# Shaping a minibinder against a DUF5615 protein

The target is a DUF5615 domain-containing protein from Cyanobacteriota, and the sequence used here may be one domain of it. Its binding site combines a hydrophobic helical patch, a rim rich in acidic side chains, and the end of the chain.

Target sequence: MTIKYLIDENINPLYPKQIKLKEPDIIVQVIGETGIPPKGTLDPEILCLCEENNFILVTNNRTSMPVHLADHVAVNRHIPGIFILNPNLSVGDNIEELILVALASEDGEYQDRIVYLPLP

Starting minibinder, 79 residues: NMSTRDMNPEQYEAYLRRILGKYFRRKAAFLDDEYLEYARRNGLYSEELAERVRREIFAEQDRFYEERVAEHLRKRAAQ

Modelled complex:
Amino acid sequence: MTIKYLIDENINPLYPKQIKLKEPDIIVQVIGETGIPPKGTLDPEILCLCEENNFILVTNNRTSMPVHLADHVAVNRHIPGIFILNPNLSVGDNIEELILVALASEDGEYQDRIVYLPLP
Amino acid sequence: NMSTRDMNPEQYEAYLRRILGKYFRRKAAFLDDEYLEYARRNGLYSEELAERVRREIFAEQDRFYEERVAEHLRKRAAQ
């Protein structure tokens, strides 16, 4: 299965650029880039969009995202996964983790989980 | 810096083994610890079992690399 990433609007633009440059077949979209979703879309709606379009969400938001995911699951919704970037890793190291996931992951491996990079 | 689309099969395999090597090593170490610890606890451990488990893990990894390299070659041929 092909992993698809939806990247939070506040993430360093090197992330989508470098992922696409190294692995052009990985589908990467940025919130606001295509207008769907537009910038400023609230996190609960972002989770619904990820579910509908089979996106793993990539974000820095480790504070409110656990609550948003719990609320999402509580009403019998699901999401392919949420990856939290590690501020103590270089941009390149975080990108390598995202590429690793896209190349190695099995279907549903991260369903309904928040994964704090790097992979355990 | 090179896009993987520009890699020949040998370069692509080397790239995959570099990028995925840490993932497979961690996964194999986790499976080794959990499975063989369970086997020891339940009186099922043997050196033959341990060797077979490791062989199967590495054989699965080798199949994974072979499949990805074959897919890459097909994609290059279609460019």

All structures and effects on binding described here are computed predictions, not measurements.

At the start, the binder's first helix lies across target Leu100, Ala104 and Leu119, forming salt bridges with target Glu96 and Glu97. Its N-terminal loop follows the target from Lys22 to Asp25. Each round applies one or more swaps to the parent sequence, the best design so far, and is judged against it.

## The first helix and its flanking contacts

Round 1 changes tyrosine 23 to aspartate and arginine 26 to glutamine. The computed result is weaker binding. In the parent sequence, Tyr23 rests on target Leu100, Ala104 and Leu119 and hydrogen-bonds to Glu109, while binder Arg26 holds the backbone of target Leu119 and Pro120. The variant cannot be placed reliably. Aspartate seems ill suited to a hydrophobic patch with an acidic edge, but either swap could be responsible.

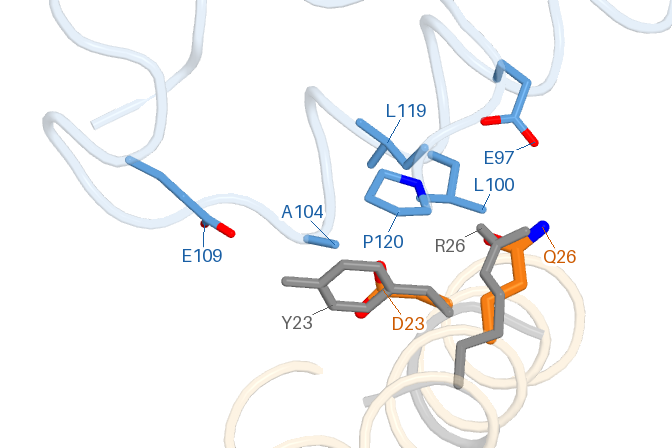
Tyrosine 23 to aspartate and arginine 26 to glutamine, with old side chains gray, new ones orange, and target residues including Leu100, Glu109 and Leu119 blue. Dashes in these pictures mark polar contacts in a single prediction; some don't hold up in repeat predictions, and the text doesn't count them.

Round 2 swaps isoleucine 19 to threonine, which lowers predicted affinity. Binder Ile19 lies against target Glu96, and no dependable structure emerges for its replacement. Threonine is smaller and more polar, so the position may need more hydrocarbon surface than it offers.

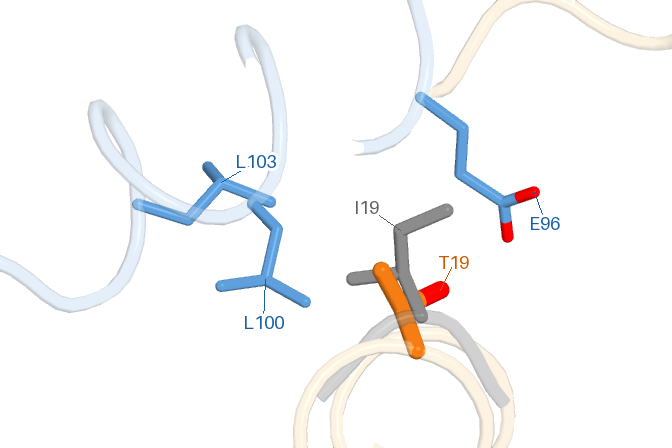
Isoleucine 19 to threonine, beside target Glu96, Leu100 and Leu103.

For the asparagine 1 to lysine variant of round 3, the interface is predicted to bind worse. Binder Asn1 only grazes target Lys22, and the variant's placement is uncertain. So marginal a contact does not explain the loss.

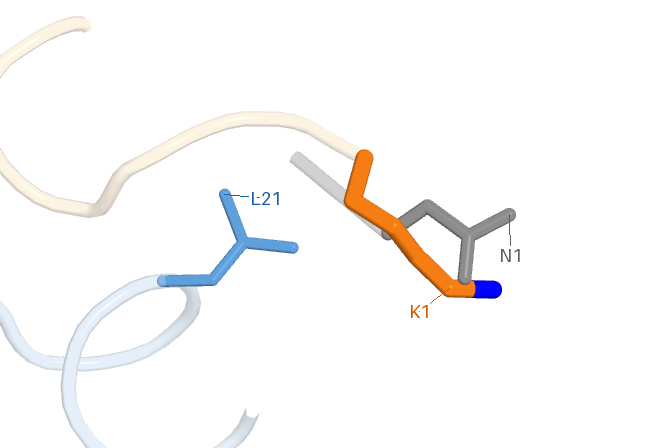
Asparagine 1 to lysine, near target Leu21.

Round 4 pairs lysine 22 to tyrosine with lysine 75 to histidine, and the prediction, in short, is worse binding. Binder Lys22 forms a salt bridge with target Glu97 and leans on Leu100, while binder Lys75 pairs with target Asp25. The variant has no trustworthy docked structure. Removing positive charges that face an acidic surface is a plausible cause, though the swaps cannot be separated. The starting design remains the parent sequence.

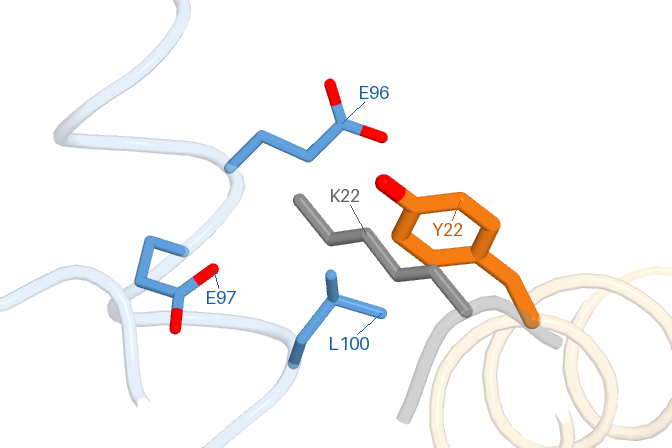
Lysine 22 to tyrosine, beside target Glu96, Glu97 and Leu100.

Round 5 changes phenylalanine 30 to glutamine. The computed result is far tighter binding. Binder Phe30 has no lasting contact, whereas Gln30 settles against target Pro120.

Other contacts shift too. Binder Leu20 moves from target Leu100 to Ala104, binder Lys22 trades target Glu97 for Glu96, and binder Tyr23 gains a hydrogen bond to target Tyr110. Binder Arg26 loses its bond to the backbone of target Pro120. The benefit may therefore come from reseating the whole helix. Gln30 is carried forward.

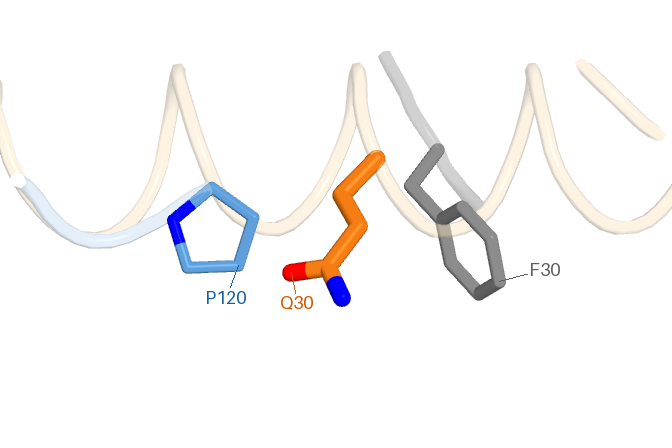
Phenylalanine 30 to glutamine, beside target Pro120.

Round 6 combines isoleucine 19 to leucine with aspartate 33 to arginine, which raises predicted affinity. Binder Leu19 touches target Glu96 and Leu100, just as isoleucine does in the parent sequence. Binder Arg33 brushes target Pro120, where aspartate has no stable partner. Turning a negative charge positive may suit this acidic site, but the contacts alone credit neither swap. Both enter the parent sequence.

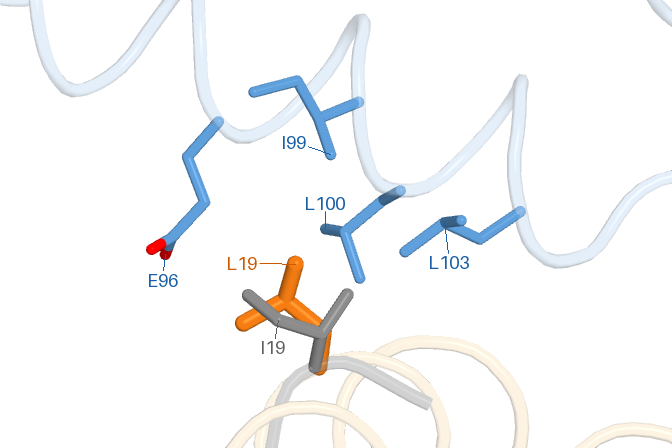
Isoleucine 19 to leucine, among target Glu96, Ile99, Leu100 and Leu103.

## The binder's loops

For the leucine 44 to glutamate variant of round 7, the modelled interface binds about as well as before. Neither side chain makes a persistent contact from this binder loop, which probably explains the tolerance for added charge. The parent sequence keeps Leu44.

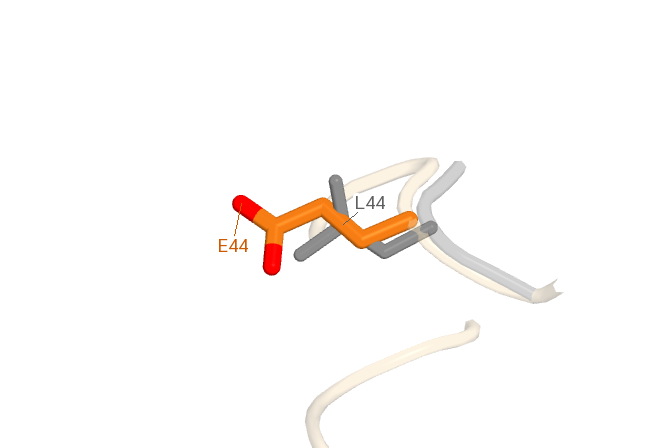
Leucine 44 to glutamate, with no target residue near enough to show.

Round 8 changes serine 3 to asparagine, arginine 5 to lysine and phenylalanine 24 to tryptophan. In brief, far worse binding is expected. Binder Asn3 touches target Leu21 but lacks serine's hydrogen bond to its backbone. Binder Lys5 only skims that leucine, giving up arginine's contact with target Pro24 and salt bridge to Asp25. Binder Trp24 still meets target Ala104.

Despite some new contacts elsewhere, binder Thr4 loses its backbone pairing with target Lys22, and binder Tyr23 its bond to target Tyr110. A dislodged loop could explain the result, but no single swap can be blamed.

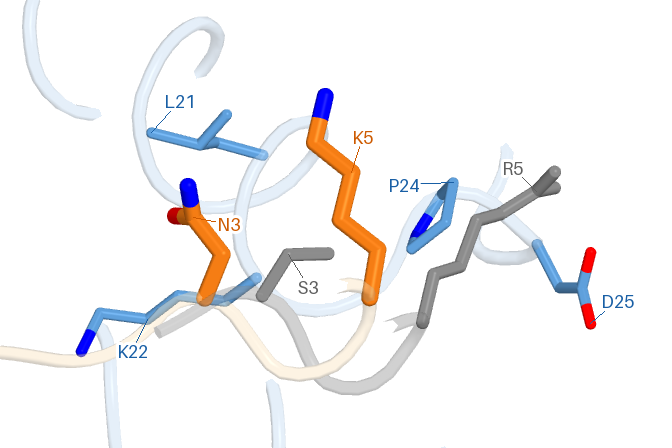
Serine 3 to asparagine and arginine 5 to lysine, along target Leu21, Lys22, Pro24 and Asp25.

## The helices over the hydrophobic patch

Round 9 swaps tyrosine 15 to arginine. Computed binding is essentially unaltered. Binder Tyr15 lies against target Lys22 and hydrogen-bonds to Glu23, whereas Arg15 forms a salt bridge with that glutamate. Binder Leu19 gains contact with target Leu103, and binder Thr4 stops packing against target Glu23. One polar partnership seems to substitute for another, and Tyr15 stays.

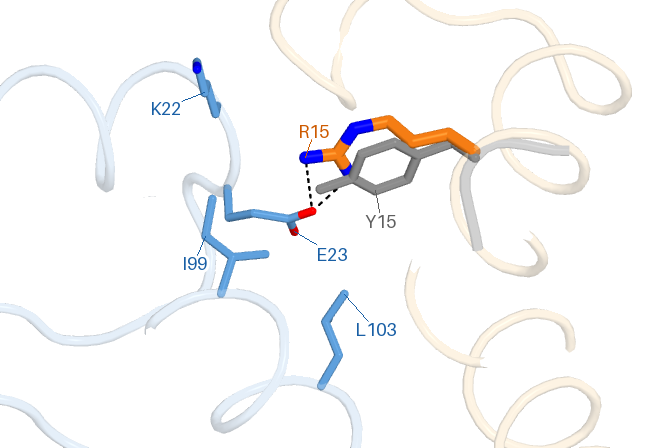
Tyrosine 15 to arginine, near target Lys22, Glu23, Ile99 and Leu103.

Round 10 brings together methionine 2 to phenylalanine, leucine 19 to phenylalanine and lysine 27 to serine, which sharply lowers predicted affinity. Binder Phe2 lacks methionine's backbone hydrogen bond to target Lys22, and binder Ser27 gives up the salt bridge to target Glu109. Binder Phe19 reaches further, adding target Ile99 and Leu103, but binder Phe24 leaves target Ala104. The added packing apparently cannot offset the lost polar bonds, or the ring itself may displace the helix.

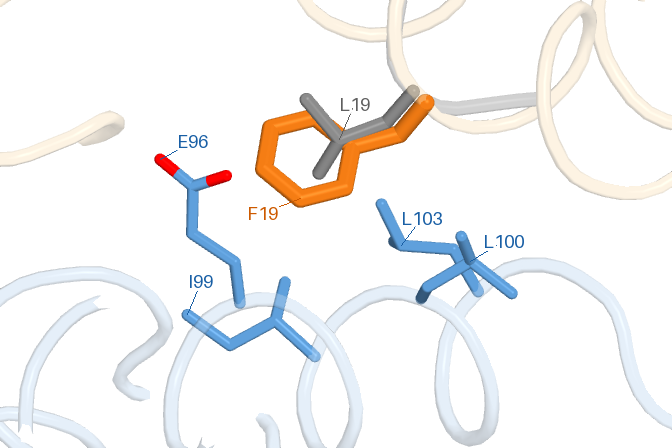
Leucine 19 to phenylalanine, among target Glu96, Ile99, Leu100 and Leu103.

For the arginine 68 to lysine variant of round 11, the interface is predicted to bind much the same. From the binder's second helix, Arg68 hydrogen-bonds to the backbone of target Ala104 and Ser105 and pairs with Glu106. Lysine loses the backbone bonds but keeps the salt bridge and lies against target Leu103 and Ala104. A long, positive side chain may be the main requirement. Arg68 is retained.

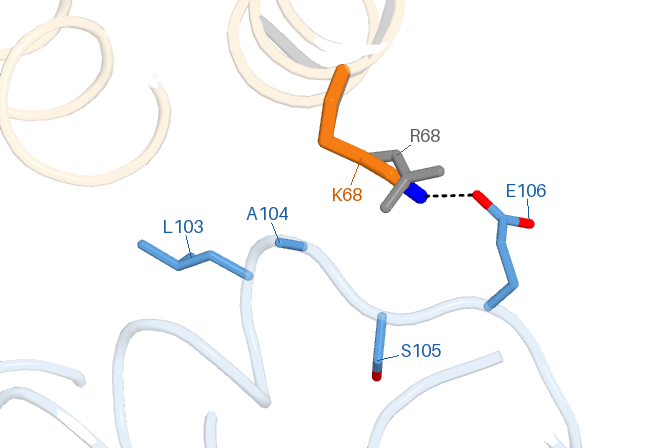
Arginine 68 to lysine, beside target Leu103, Ala104, Ser105 and Glu106.

Round 12 changes asparagine 1 to valine, arginine 5 to glutamate and tyrosine 23 to isoleucine. The short prediction is far worse binding. Binder position 1 has no steady partner either way. Binder Glu5 still touches target Pro24, but loses the salt bridge to Asp25 and may repel it. Binder Ile23 covers target Leu100, Val101, Ala104 and Leu119, yet has no hydroxyl to reach Glu109 and Tyr110. Either polar loss could matter.

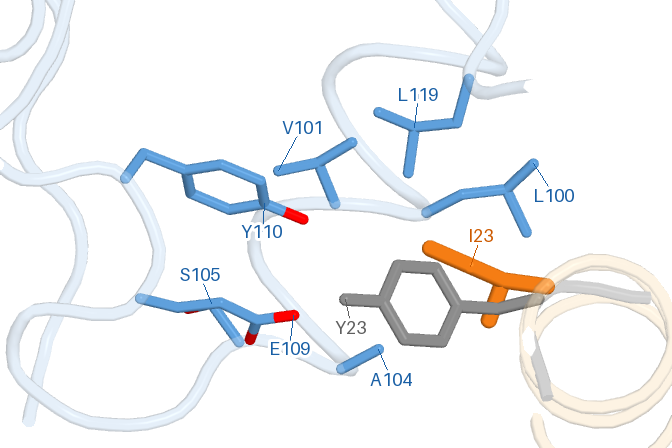
Tyrosine 23 to isoleucine, with target residues including Leu100, Ala104, Glu109 and Tyr110.

Round 13 swaps histidine 72 to arginine, and computed binding is weaker. His72, on the binder's second helix, rests on target Leu103 and hydrogen-bonds to its backbone. Arginine keeps these interactions and adds a bond to the backbone of target Ala102, so the contacts do not account for the decline.

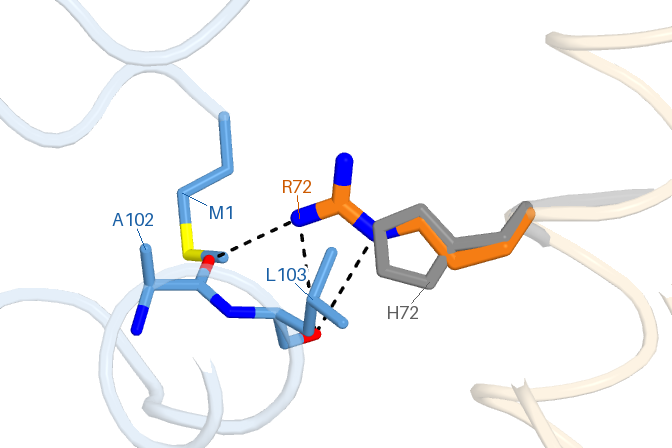
Histidine 72 to arginine, near target Met1, Ala102 and Leu103.

Round 14 makes the arginine 26 to glutamine swap alone, and it lowers predicted affinity. In the current parent sequence, Arg26 forms a salt bridge with target Glu97, whereas glutamine merely grazes target Leu119 and Pro120. Binder Lys22 switches from target Glu96 to Glu97, and binder Phe24 and Gln30 lose their packing. The arginine's charge appears to help position the helix.

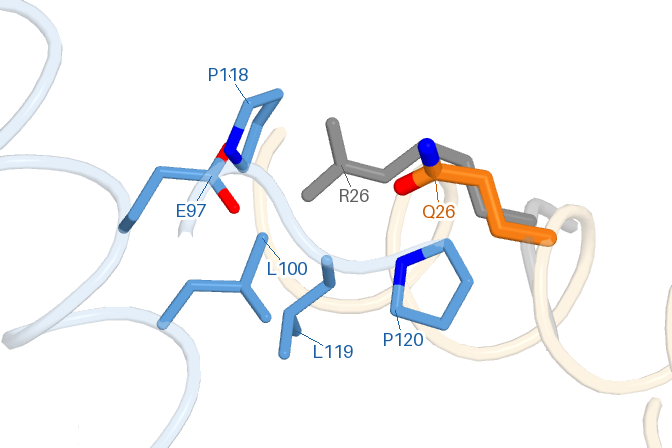
Arginine 26 to glutamine, with target residues including Glu97, Leu119 and Pro120.

For the round 15 variant, arginine 18 to leucine with tyrosine 23 to leucine, the modelled interface binds far worse. Binder Leu18 loses the salt bridge to target Glu96 and finds no replacement. Binder Leu23 keeps the packing against target Leu100, Ala104 and Leu119 but cannot hydrogen-bond to Glu109 or Tyr110. As in round 12, hydrophobic contact alone looks insufficient, although neither round isolates the tyrosine.

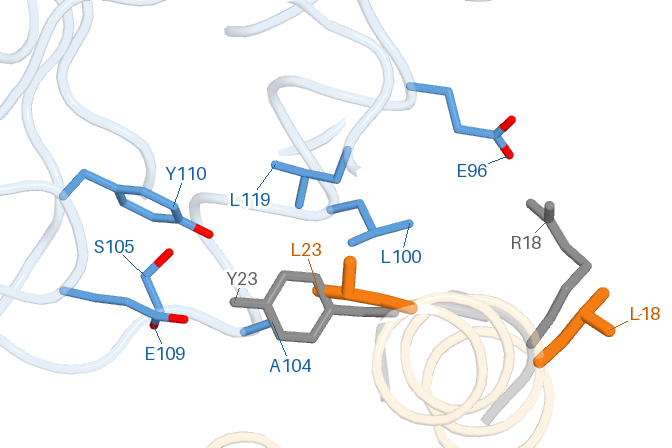
Tyrosine 23 to leucine and arginine 18 to leucine, with target residues including Glu96, Leu100, Glu109 and Tyr110.

Round 16 returns leucine 19 to isoleucine. In short, no real change in binding is expected. Both isomers lie against target Glu96 and Leu100. Because this reverses one swap from round 6 at no evident cost, it points to binder Arg33 as the source of that gain. The parent sequence is still the one from round 6.

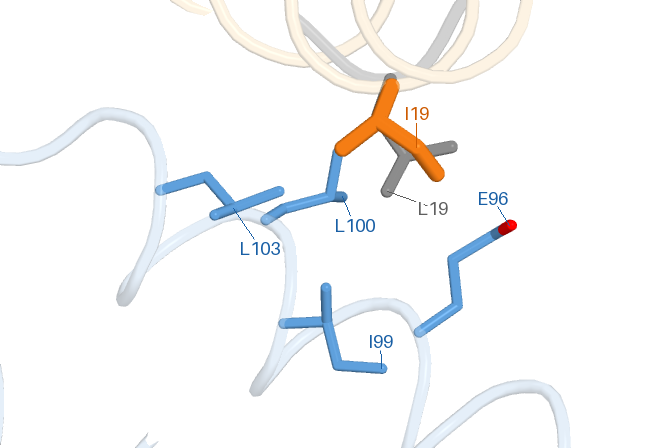
Leucine 19 to isoleucine, among target Glu96, Ile99, Leu100 and Leu103.

## The N-terminal loop and the first helix

Round 17 changes threonine 4 to serine, arginine 5 to tyrosine and glutamine 30 to histidine. The computed result is tighter binding. Binder Ser4 preserves the hydrogen bonds to target Lys22 and Glu23, while binder Tyr15 takes over the packing against that glutamate. Binder Tyr5 lies across target Pro24 and Asp25, replacing the salt bridge with a hydrogen bond to the aspartate. Binder His30 maintains contact with target Pro120.

Aromatic rings often sit well on proline, making tyrosine an attractive explanation, but the gain belongs to the set. All three swaps are carried forward.

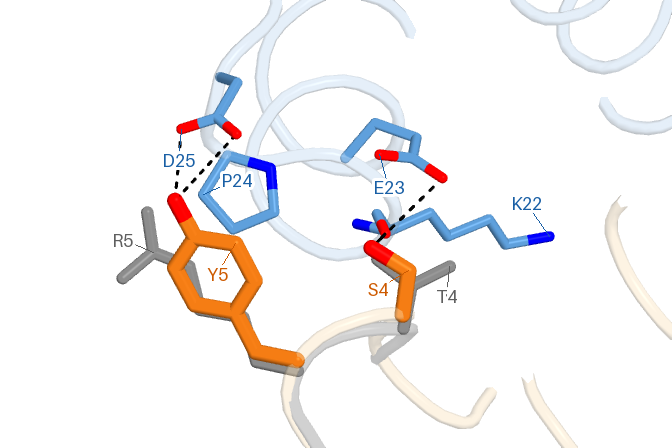
Threonine 4 to serine and arginine 5 to tyrosine, along target Lys22, Glu23, Pro24 and Asp25.

Round 18 combines serine 3 to alanine, tyrosine 5 to phenylalanine and lysine 27 to glutamate, which greatly lowers predicted affinity. Binder Ala3 and Phe5 touch target Leu21 and Pro24, respectively, but without hydroxyls they lose the hydrogen bonds to the target's Leu21 backbone and Asp25. Binder Glu27 loses the salt bridge to target Glu109 and may repel it. A new bond from binder Gln79 to target Asp25 apparently does not compensate.

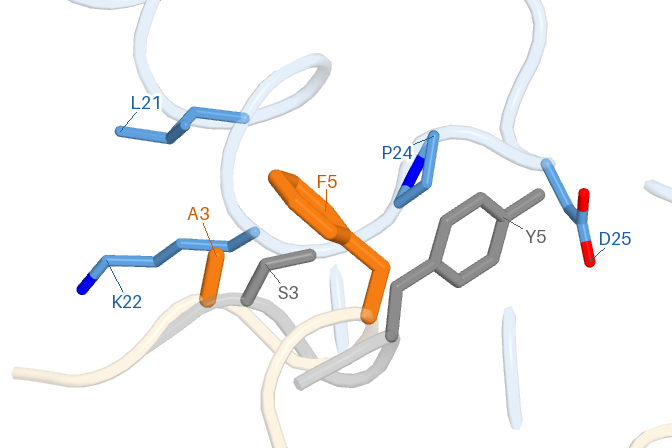
Tyrosine 5 to phenylalanine and serine 3 to alanine, along target Leu21, Lys22, Pro24 and Asp25.

For the leucine 20 to histidine variant of round 19, the interface is predicted to bind worse. Both side chains sit against target Leu103 and Ala104, and histidine adds a hydrogen bond to the backbone of the former. Partly burying a polar ring on this hydrophobic surface may cost more than the bond returns. Leu20 stays.

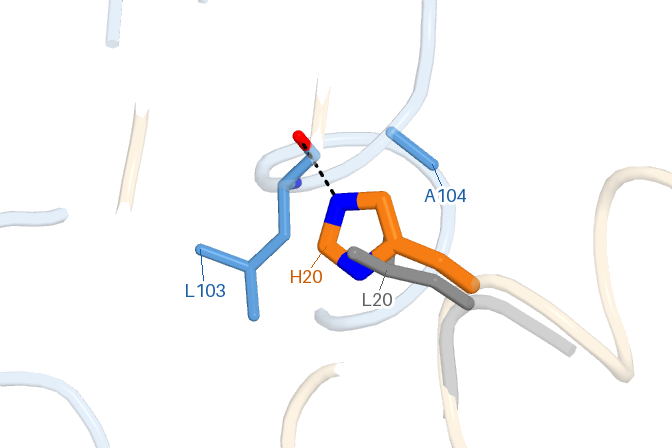
Leucine 20 to histidine, beside target Leu103 and Ala104.

## The whole interface

The best design is that of round 17, with far better predicted binding than the start and a confidently modelled interface. It carries Ser4, Tyr5, Leu19, His30 and Arg33 in place of the original residues.

Final sequence: NMSSYDMNPEQYEAYLRRLLGKYFRRKAAHLDREYLEYARRNGLYSEELAERVRREIFAEQDRFYEERVAEHLRKRAAQ

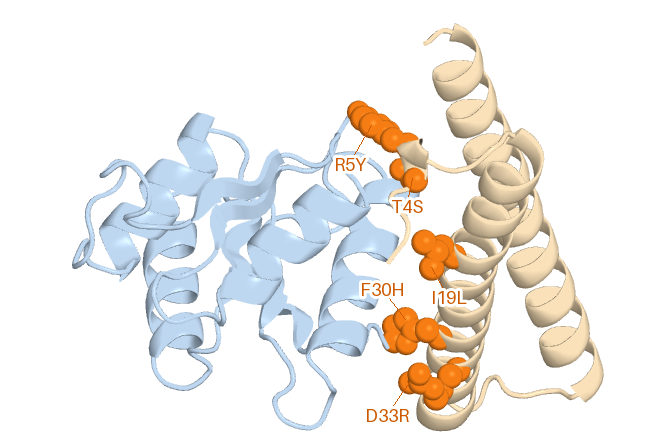
The final complex, with the target pale blue, the binder pale orange, and side chains that differ from the start as orange spheres.

The predictions favor a helix with a hydrophobic center and positive flanks. At the center, binder Tyr23 covers the patch around target Leu100 and Ala104 while bonding to Glu109 and Tyr110. Leucine or isoleucine suits binder position 19, and leucine suits position 20. On the flanks, binder Arg18 and Lys22 pair with target Glu96, binder Arg26 with target Glu97, and binder Lys27 with target Glu109. Toward target Pro120, the favored binders have glutamine or histidine at position 30 and arginine at 33.

The second helix and the N-terminal loop complete the interface. Binder position 68 accepts arginine or lysine opposite target Glu106, and position 72 prefers histidine to arginine. In the favored loop, binder Ser3, Ser4 and Tyr5 hydrogen-bond along the target from Leu21 to Asp25.

The predictions argue against polar replacements at binder positions 19 and 20, phenylalanine at 30, and removing the positive charges or hydroxyls that meet the target's rim, although much of the evidence on the rim comes from combined swaps. An extra modelled contact is not enough reason to keep a swap, since several variants gain one and are still predicted to bind worse.